# Nanobody variants against a Knr4/Smi1-like protein

The target was a Knr4/Smi1-like domain-containing protein from Stenotrophomonas.

Target sequence: MGMQPFAEWYPDSPLADVARRALTGTLDWCGVPGASEQAIVDAEKRLGVRLPKSYRDFLKVSNGFAMPGRFIDILLPVELIRPFGQDNEEIVQIRRELVVDPVVEAFEYHLDRAIQVSGTPQMGDDFILLDTHHSTALNECDAHLYSRVDIDWYASFAHLMAEKATFNL

Starting nanobody, numbered sequentially along the chain: QLQLVESGGGLVQAGGSMRLSCAASGTLTIYLMGWHRQAPGKQRELVAKIDDYGAYYGDSVKGRFTISRDNTKNTVYLQMNSLKVEDTAVYYCAFVTDDDKDTEYWGQGTQVTVSS

Predicted complex (target, then binder):
Amino acid sequence: MGMQPFAEWYPDSPLADVARRALTGTLDWCGVPGASEQAIVDAEKRLGVRLPKSYRDFLKVSNGFAMPGRFIDILLPVELIRPFGQDNEEIVQIRRELVVDPVVEAFEYHLDRAIQVSGTPQMGDDFILLDTHHSTALNECDAHLYSRVDIDWYASFAHLMAEKATFNL
Amino acid sequence: QLQLVESGGGLVQAGGSMRLSCAASGTLTIYLMGWHRQAPGKQRELVAKIDDYGAYYGDSVKGRFTISRDNTKNTVYLQMNSLKVEDTAVYYCAFVTDDDKDTEYWGQGTQVTVSS
């Protein structure tokens, strides 16, 4: 359950109160105020990447989101998104060792640089990851739904959310 | 609006080199410049893109193609070395403006044909 650990690890985040209340089943809206353009730019500078348009658009609507649907239950505030390798070195190493051809399986070989945008850091098993180095559209990037056994590919954050989200934003 | 002027392209032998360029005219701030290609019977794919944070390449062209830009002229260049028959495609330049809408502007496309 990513919502309870998120509220425990990040109690001062505006999303922490939303996450606590989402666990009670009493919320109509599981989002928070949108991120400012400056907050998004600050994260891009910290990460050394431009975030894709569909994800930037989401952040301007809500800077994080609690999703009681249970597979991915927290979308992180932009201040907390990070390279996947920062908190998941063991997963990265295991996946890299399974790669046979780093050119064909480039995402899995470079999993450490994917941007983690969901799940309580240090605590989750399932993640939304952005591959900022690959896309089919110029201002987007591939999005992946990571689970223990599978990594599902989507053409963008918007495509992933349209197929997996249980709420309109 | 931006107007895009593409140059380069044509026929080249395998192993050869070719340079594409694409210039935008206008007053809009451009944050992203790049190239896609579409081979007959295939989906359009990203070849390379460049922004303030770096250059990014598709796996099939990495090490052989180099993207660069001249921001004073709003121009992007694609240097293609060690060309293969598989690089035969229509190449499209594209620019994205740094505004509320991140508007994409696309060139008309330039044929690159690599002969064996």

All structures and outcomes were computed rather than measured, with each effect judged by comparing predicted interfaces.

## CDR2 and the target loop from His133 to Glu140

Our calculations indicated that Y56V favored complex formation with the target. In the binder's CDR2, Tyr56 had rested against target His133, whereas Val56 reached both His133 and His134. The compact, branched side chain may have fitted this histidine pair better than a large ring. The variant became the parent sequence, the basis for subsequent edits and comparisons.

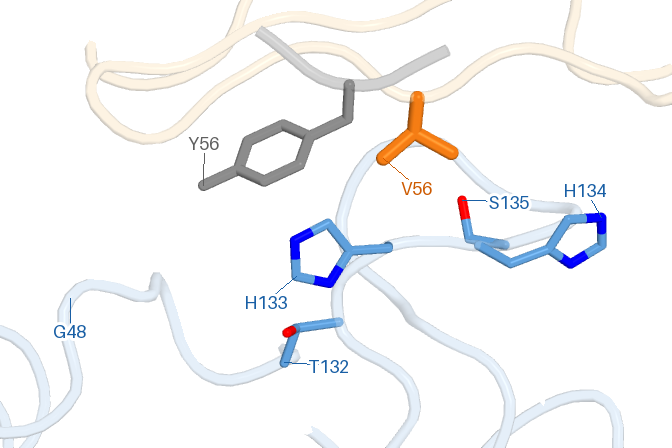
Y56V beside target His133 and His134, with the old side chain in gray, the new one in orange and target residues in blue. Only one of the repeated predictions is pictured each time, with dashes for its possible hydrogen bonds; the discussion ignores those that don't recur across predictions.

Due to K49H, the predicted interaction was severely undermined. Binder Lys49, also in CDR2, had hydrogen-bonded to target Ser135 and to the backbone of Ala137, Leu138 and Glu140. The histidine variant could not be placed reliably and was dropped. Lysine's flexible chain ends in an ammonium group able to serve several oxygen atoms at once, an arrangement that a shorter ring probably could not reproduce.

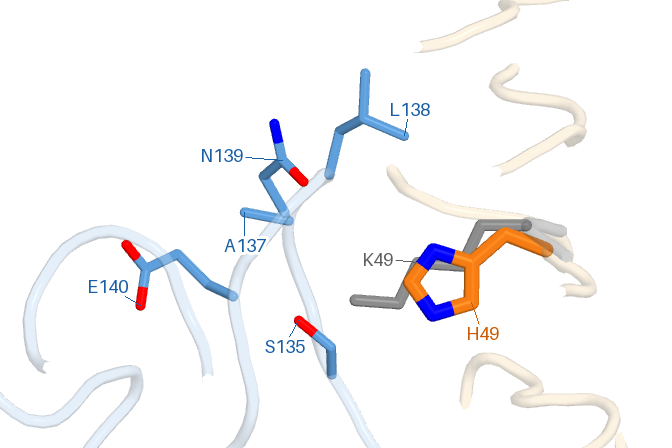
K49H with target Ser135, Ala137, Leu138 and Glu140.

The K49V+Y53V+A94L variant, set against the parent sequence, was predicted to be a far weaker binder. It removed the binder's Lys49, shrank Tyr53, which had covered target Gly48 and Val49, and enlarged CDR3 Ala94, which had grazed target Leu138. No trustworthy complex emerged, so the damage could not be divided among the edits, and none was kept.

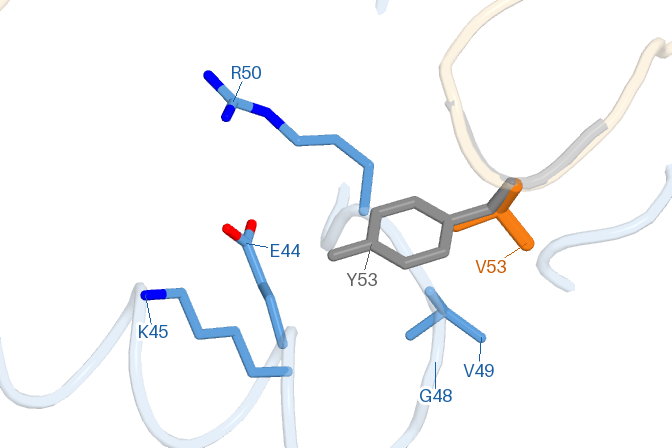
Y53V near target Gly48, Val49 and Arg50, with the variant laid onto the earlier design's pose.

## The CDRs around target Glu44 and Arg50

Our calculations indicated that L32I+Y53G+K101R favored complex formation. In CDR1, Ile32 retained leucine's contacts with target Leu138 and Asn139, while Gly53 in CDR2 only brushed target Gly48. In CDR3, Lys101 had scarcely reached target Lys53, but Arg101 formed a salt bridge with target Glu44 and a backbone hydrogen bond to Asn139, despite lying near the positive Arg50.

Elsewhere, binder Tyr31 gained a hydrogen bond to target Glu44, and binder Asp98 and Asp102 lost their salt bridges with target Arg50. The new polar network may have helped, although no single edit could be credited. All three entered the parent sequence.

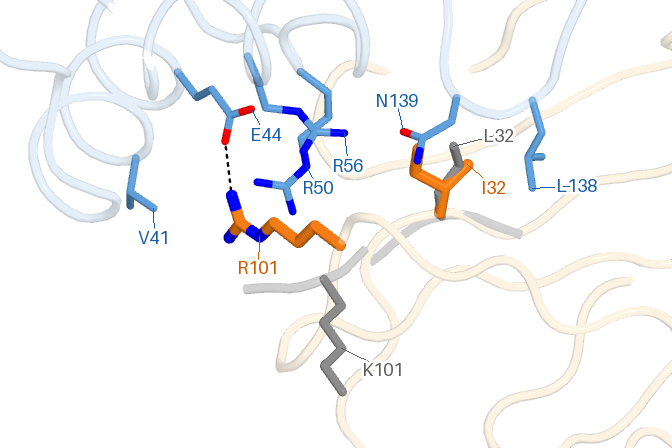
K101R and L32I with target Glu44, Arg50, Leu138 and Asn139, with the old binder laid onto the new pose.

Due to G34Y+D51Q+R101L, the modelled interaction was greatly weakened. In the binder, CDR1 Gly34 had lightly touched target Leu138, CDR2 Asp51 had leaned on target Arg50, and Arg101 had paired with target Glu44. The variant gave no dependable binding geometry and was set aside. Crowding near the target leucine and loss of charge pairing were both plausible causes.

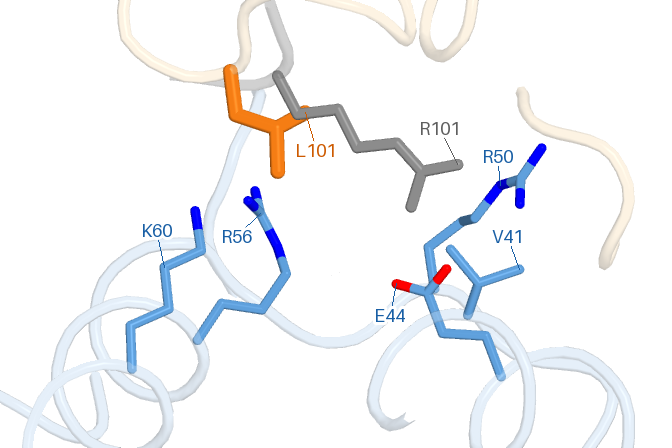
R101L near target Glu44, Arg50 and Arg56, with the variant laid onto the earlier design's pose.

Compared with the parent sequence, K49L+V56H+E104V was expected to bind much more weakly. A leucine side chain could not supply the hydrogen bonds of binder Lys49. The other edits replaced Val56, next to target His133 and His134, and CDR3 Glu104, next to target Leu138. The complex was too uncertain to reveal new contacts, and the edits were discarded.

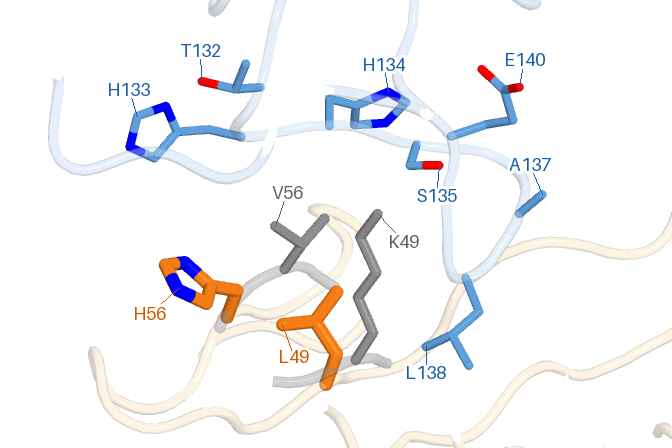
K49L and V56H with target His133, His134, Ser135, Leu138 and Glu140.

Our calculations indicated that G53Y promoted complex formation. Where glycine had only skimmed target Gly48, the restored binder tyrosine lay across Gly48, Val49 and Arg50, although binder Asp52 lost its packing against that arginine. A glycine in a target loop leaves the backbone accessible, which may suit a flat ring. This result suggested that the earlier gain from L32I+Y53G+K101R had come despite Y53G. Tyr53 was carried forward.

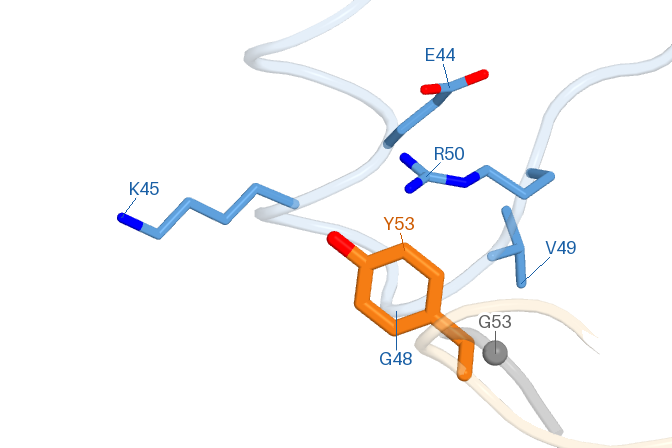
G53Y beside target Gly48, Val49 and Arg50.

Due to Y31E+K49F+D102R, the predicted interaction was badly undermined. The binder shifted on the target, and its Glu31 lacked tyrosine's hydrogen bond to target Glu44. Phe49 still touched target Leu138 but made none of lysine's hydrogen bonds. In CDR3, Asp102 had formed salt bridges with target Arg56 and Lys60, whereas Arg102 brought positive charge close to target Arg50 and Arg56. Binder Asp52 and Arg101 also lost salt bridges. Any of these changes could have contributed, and the parent sequence stood.

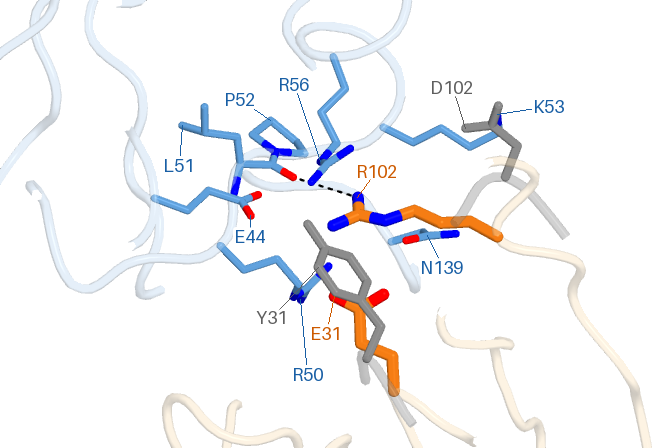
D102R and Y31E with target Glu44, Arg50, Lys53 and Arg56.

The Y53N variant, set against the parent sequence, was a weaker binder in the predictions. Binder Asn53 still met target Gly48 and Val49 but no longer reached Arg50, and binder Ile32 lost contact with target Asn139. A small amide probably offered less packing surface than the ring, and tyrosine was retained.

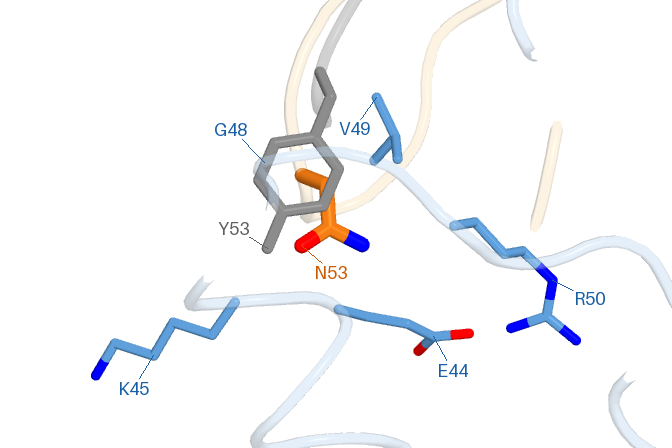
Y53N beside target Gly48, Val49 and Arg50.

Our calculations indicated that Y31D was roughly neutral toward complex formation. In CDR1, Tyr31 had hydrogen-bonded to target Glu44 and rested against both Glu44 and Arg50. Asp31 gave up the glutamate and formed a salt bridge with the arginine, while binder Asp52 lost its own bridge to that residue. The gains and losses appeared to cancel, and the edit was not adopted.

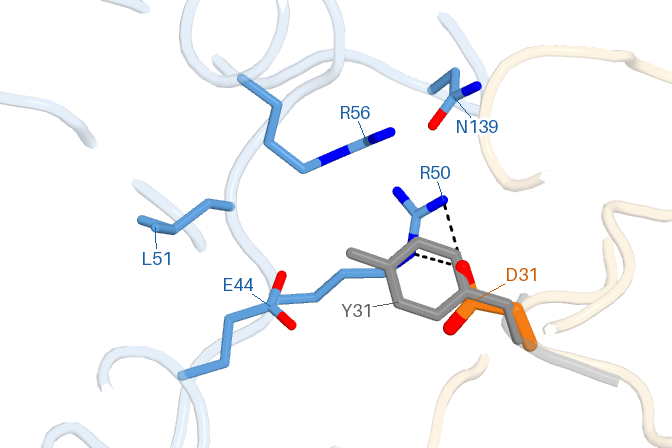
Y31D near target Glu44 and Arg50.

## The CDR3 base and target Leu138

Due to V96A, the modelled interaction was undermined. Both valine and alanine at this binder position made only glancing contact with target Leu138 and Asn139, so the local contacts did not explain the decline. Farther away, binder Tyr31 lost its hold on target Glu44, while binder Asp98 gained a salt bridge with target Arg50. Valine, which was kept, may have helped position the neighboring loops.

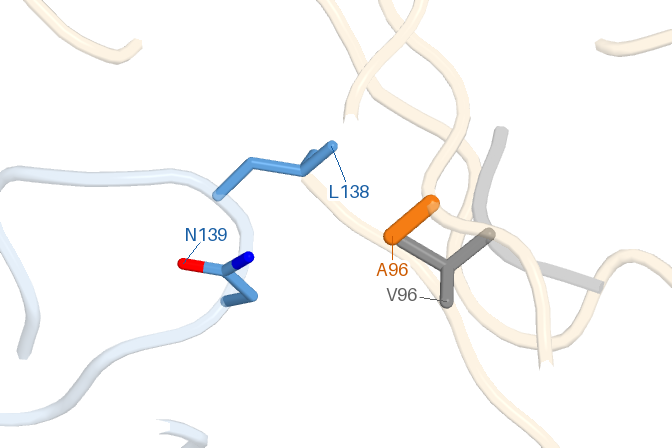
V96A beside target Leu138 and Asn139.

Relative to the parent sequence, A94W was predicted to be a far weaker binder. Binder Ala94 had sat just within reach of target Leu138, and with tryptophan there the complex could not be modelled with confidence. The bulky indole probably took up space that the target loop needed, so a light contact need not mean room for a large side chain. Alanine stayed.

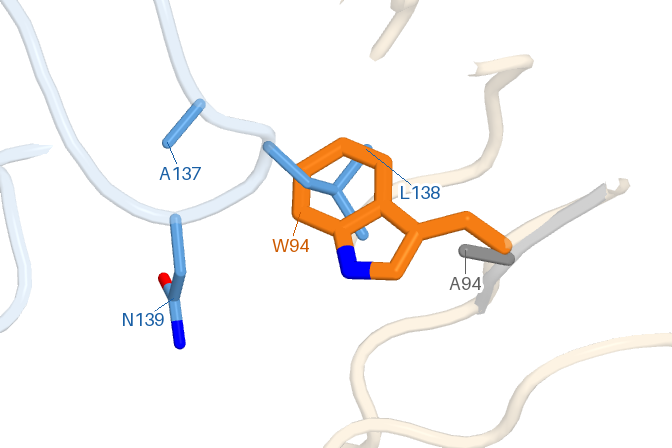
A94W near target Ala137, Leu138 and Asn139, with the variant laid onto the earlier design's pose.

## CDR2 and the target loop from Gly48 to Arg50

Our calculations indicated that Y53V strongly disfavored complex formation. Binder Val53 kept tyrosine's contacts with target Gly48 and Val49 but not with Arg50. In CDR3, Arg101 lost a backbone hydrogen bond and Asp102 a salt bridge, both to target Arg56. The effect thus seemed to spread beyond the edited site, and the variant was rejected.

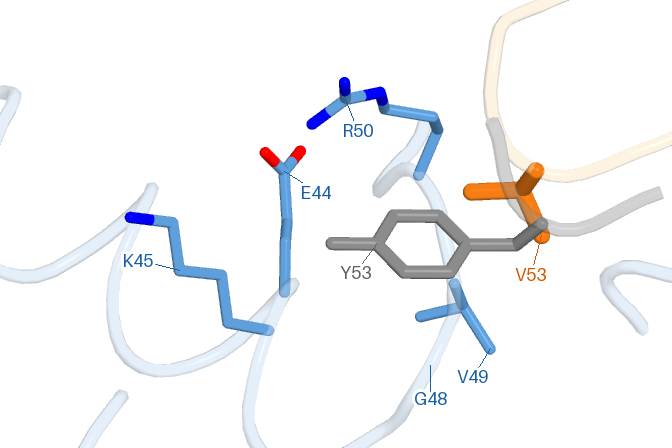
Y53V beside target Gly48, Val49 and Arg50.

Due to Y53K, the computed interaction was sharply weakened. The new binder lysine likewise touched target Gly48 and Val49 without reaching Arg50, and binder Tyr31 stopped packing against target Glu44. Every replacement modelled in place of Tyr53 had lost the arginine contact, but that alone did not explain why lysine and valine fared worse than asparagine. The parent sequence was unchanged.

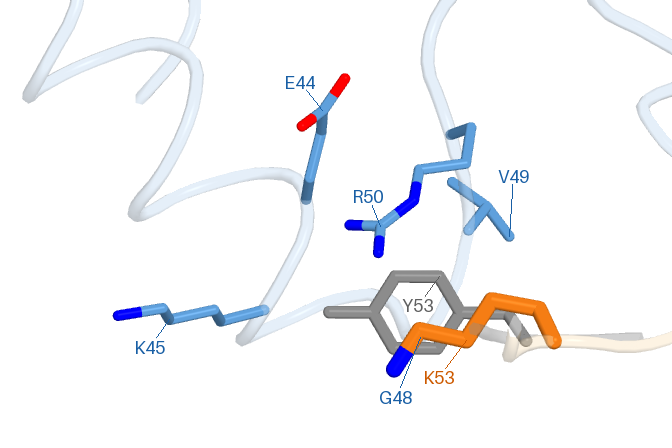
Y53K near target Lys45, Gly48, Val49 and Arg50.

The K49Y+Y53N+E104T variant, set against the parent sequence, was expected to be a much weaker binder. It altered the binder's Lys49 and Glu104, which had both contacted target Leu138, and removed the ring from target Gly48, Val49 and Arg50. No reliable placement was found. Y53N alone had cost less, so the other edits probably added to the harm, and none was retained.

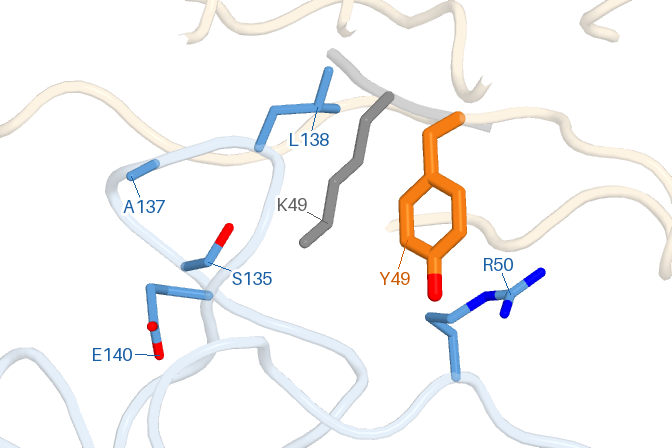
K49Y with target Ser135, Ala137, Leu138 and Glu140.

## CDR1 and CDR3 around target Asn139

Our calculations indicated that I32E disfavored complex formation. Binder Ile32 had nestled against target Leu138 and Asn139. Glu32 kept the leucine contact and hydrogen-bonded to the Asn139 backbone, but binder Lys49 lost its bond to the Leu138 backbone and binder Asp102 its salt bridge with target Arg56. The new bond may not have repaid these losses and the cost of placing a charge beside leucine. Isoleucine remained.

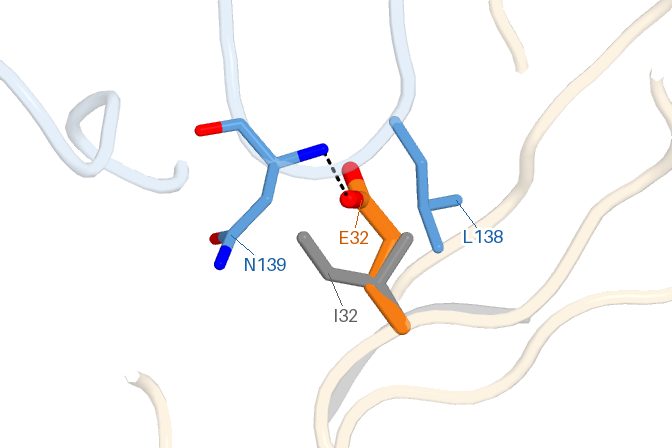
I32E beside target Leu138 and Asn139.

Due to R101P, the predicted interaction was undermined. In the parent sequence, binder Arg101 had formed salt bridges with target Glu37 and Glu44 and backbone hydrogen bonds to Arg56 and Asn139. Pro101 preserved only the bond to Asn139, and binder Tyr31 also lost contact with target Glu44. A new salt bridge between binder Asp102 and target Lys53 apparently did not compensate, and the edit was dropped.

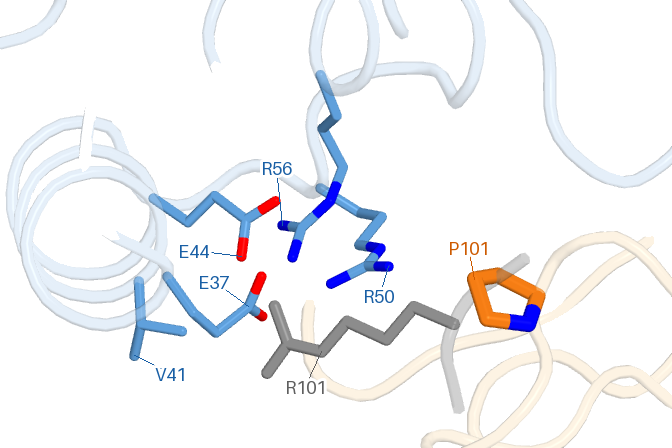
R101P with target Glu37, Glu44, Arg50 and Arg56.

## The interface as a whole

The best design carried L32I+Y56V+K101R and was predicted to bind far better than the starting nanobody, with a confidently modelled interface.

Final sequence: QLQLVESGGGLVQAGGSMRLSCAASGTLTIYIMGWHRQAPGKQRELVAKIDDYGAVYGDSVKGRFTISRDNTKNTVYLQMNSLKVEDTAVYYCAFVTDDDRDTEYWGQGTQVTVSS

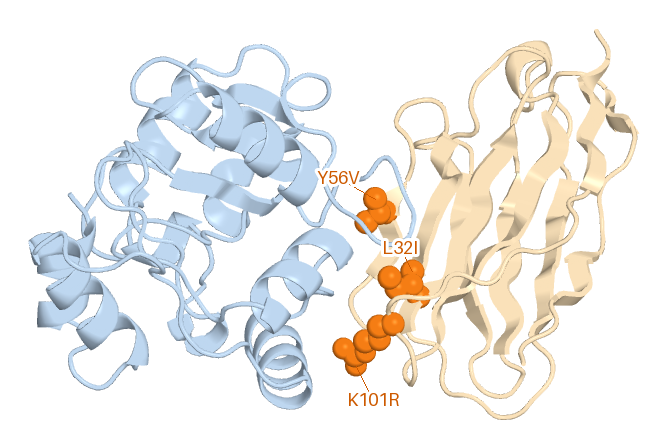
The final complex, with the target in pale blue, the binder in pale orange and side chains that differ from the start as orange spheres.

Along the target loop from His133 to Glu140, the predictions favored lysine at binder position 49, bonding to target Ser135 and the loop backbone. Every variant lacking it fared far worse, although only K49H tested the position alone. Around target Leu138, they preferred modest nonpolar side chains in the binder: isoleucine over glutamate at 32, alanine over tryptophan at 94 and valine over alanine at 96. Beside the target histidines, valine outperformed tyrosine at binder position 56.

Across target Gly48, Val49 and Arg50, the predictions favored the broad ring of binder Tyr53 over every alternative tried. On the nearby helices they favored complementary charges, with binder Arg101 facing target Glu37 and Glu44, and binder Asp102, never edited alone, facing target Arg56 and Lys60. Binder position 31 accepted either tyrosine or aspartate. The binder changes they argued against were removing Lys49 or Tyr53, adding great bulk at 94, trimming Val96, placing an acid at 32 and replacing Arg101 with proline.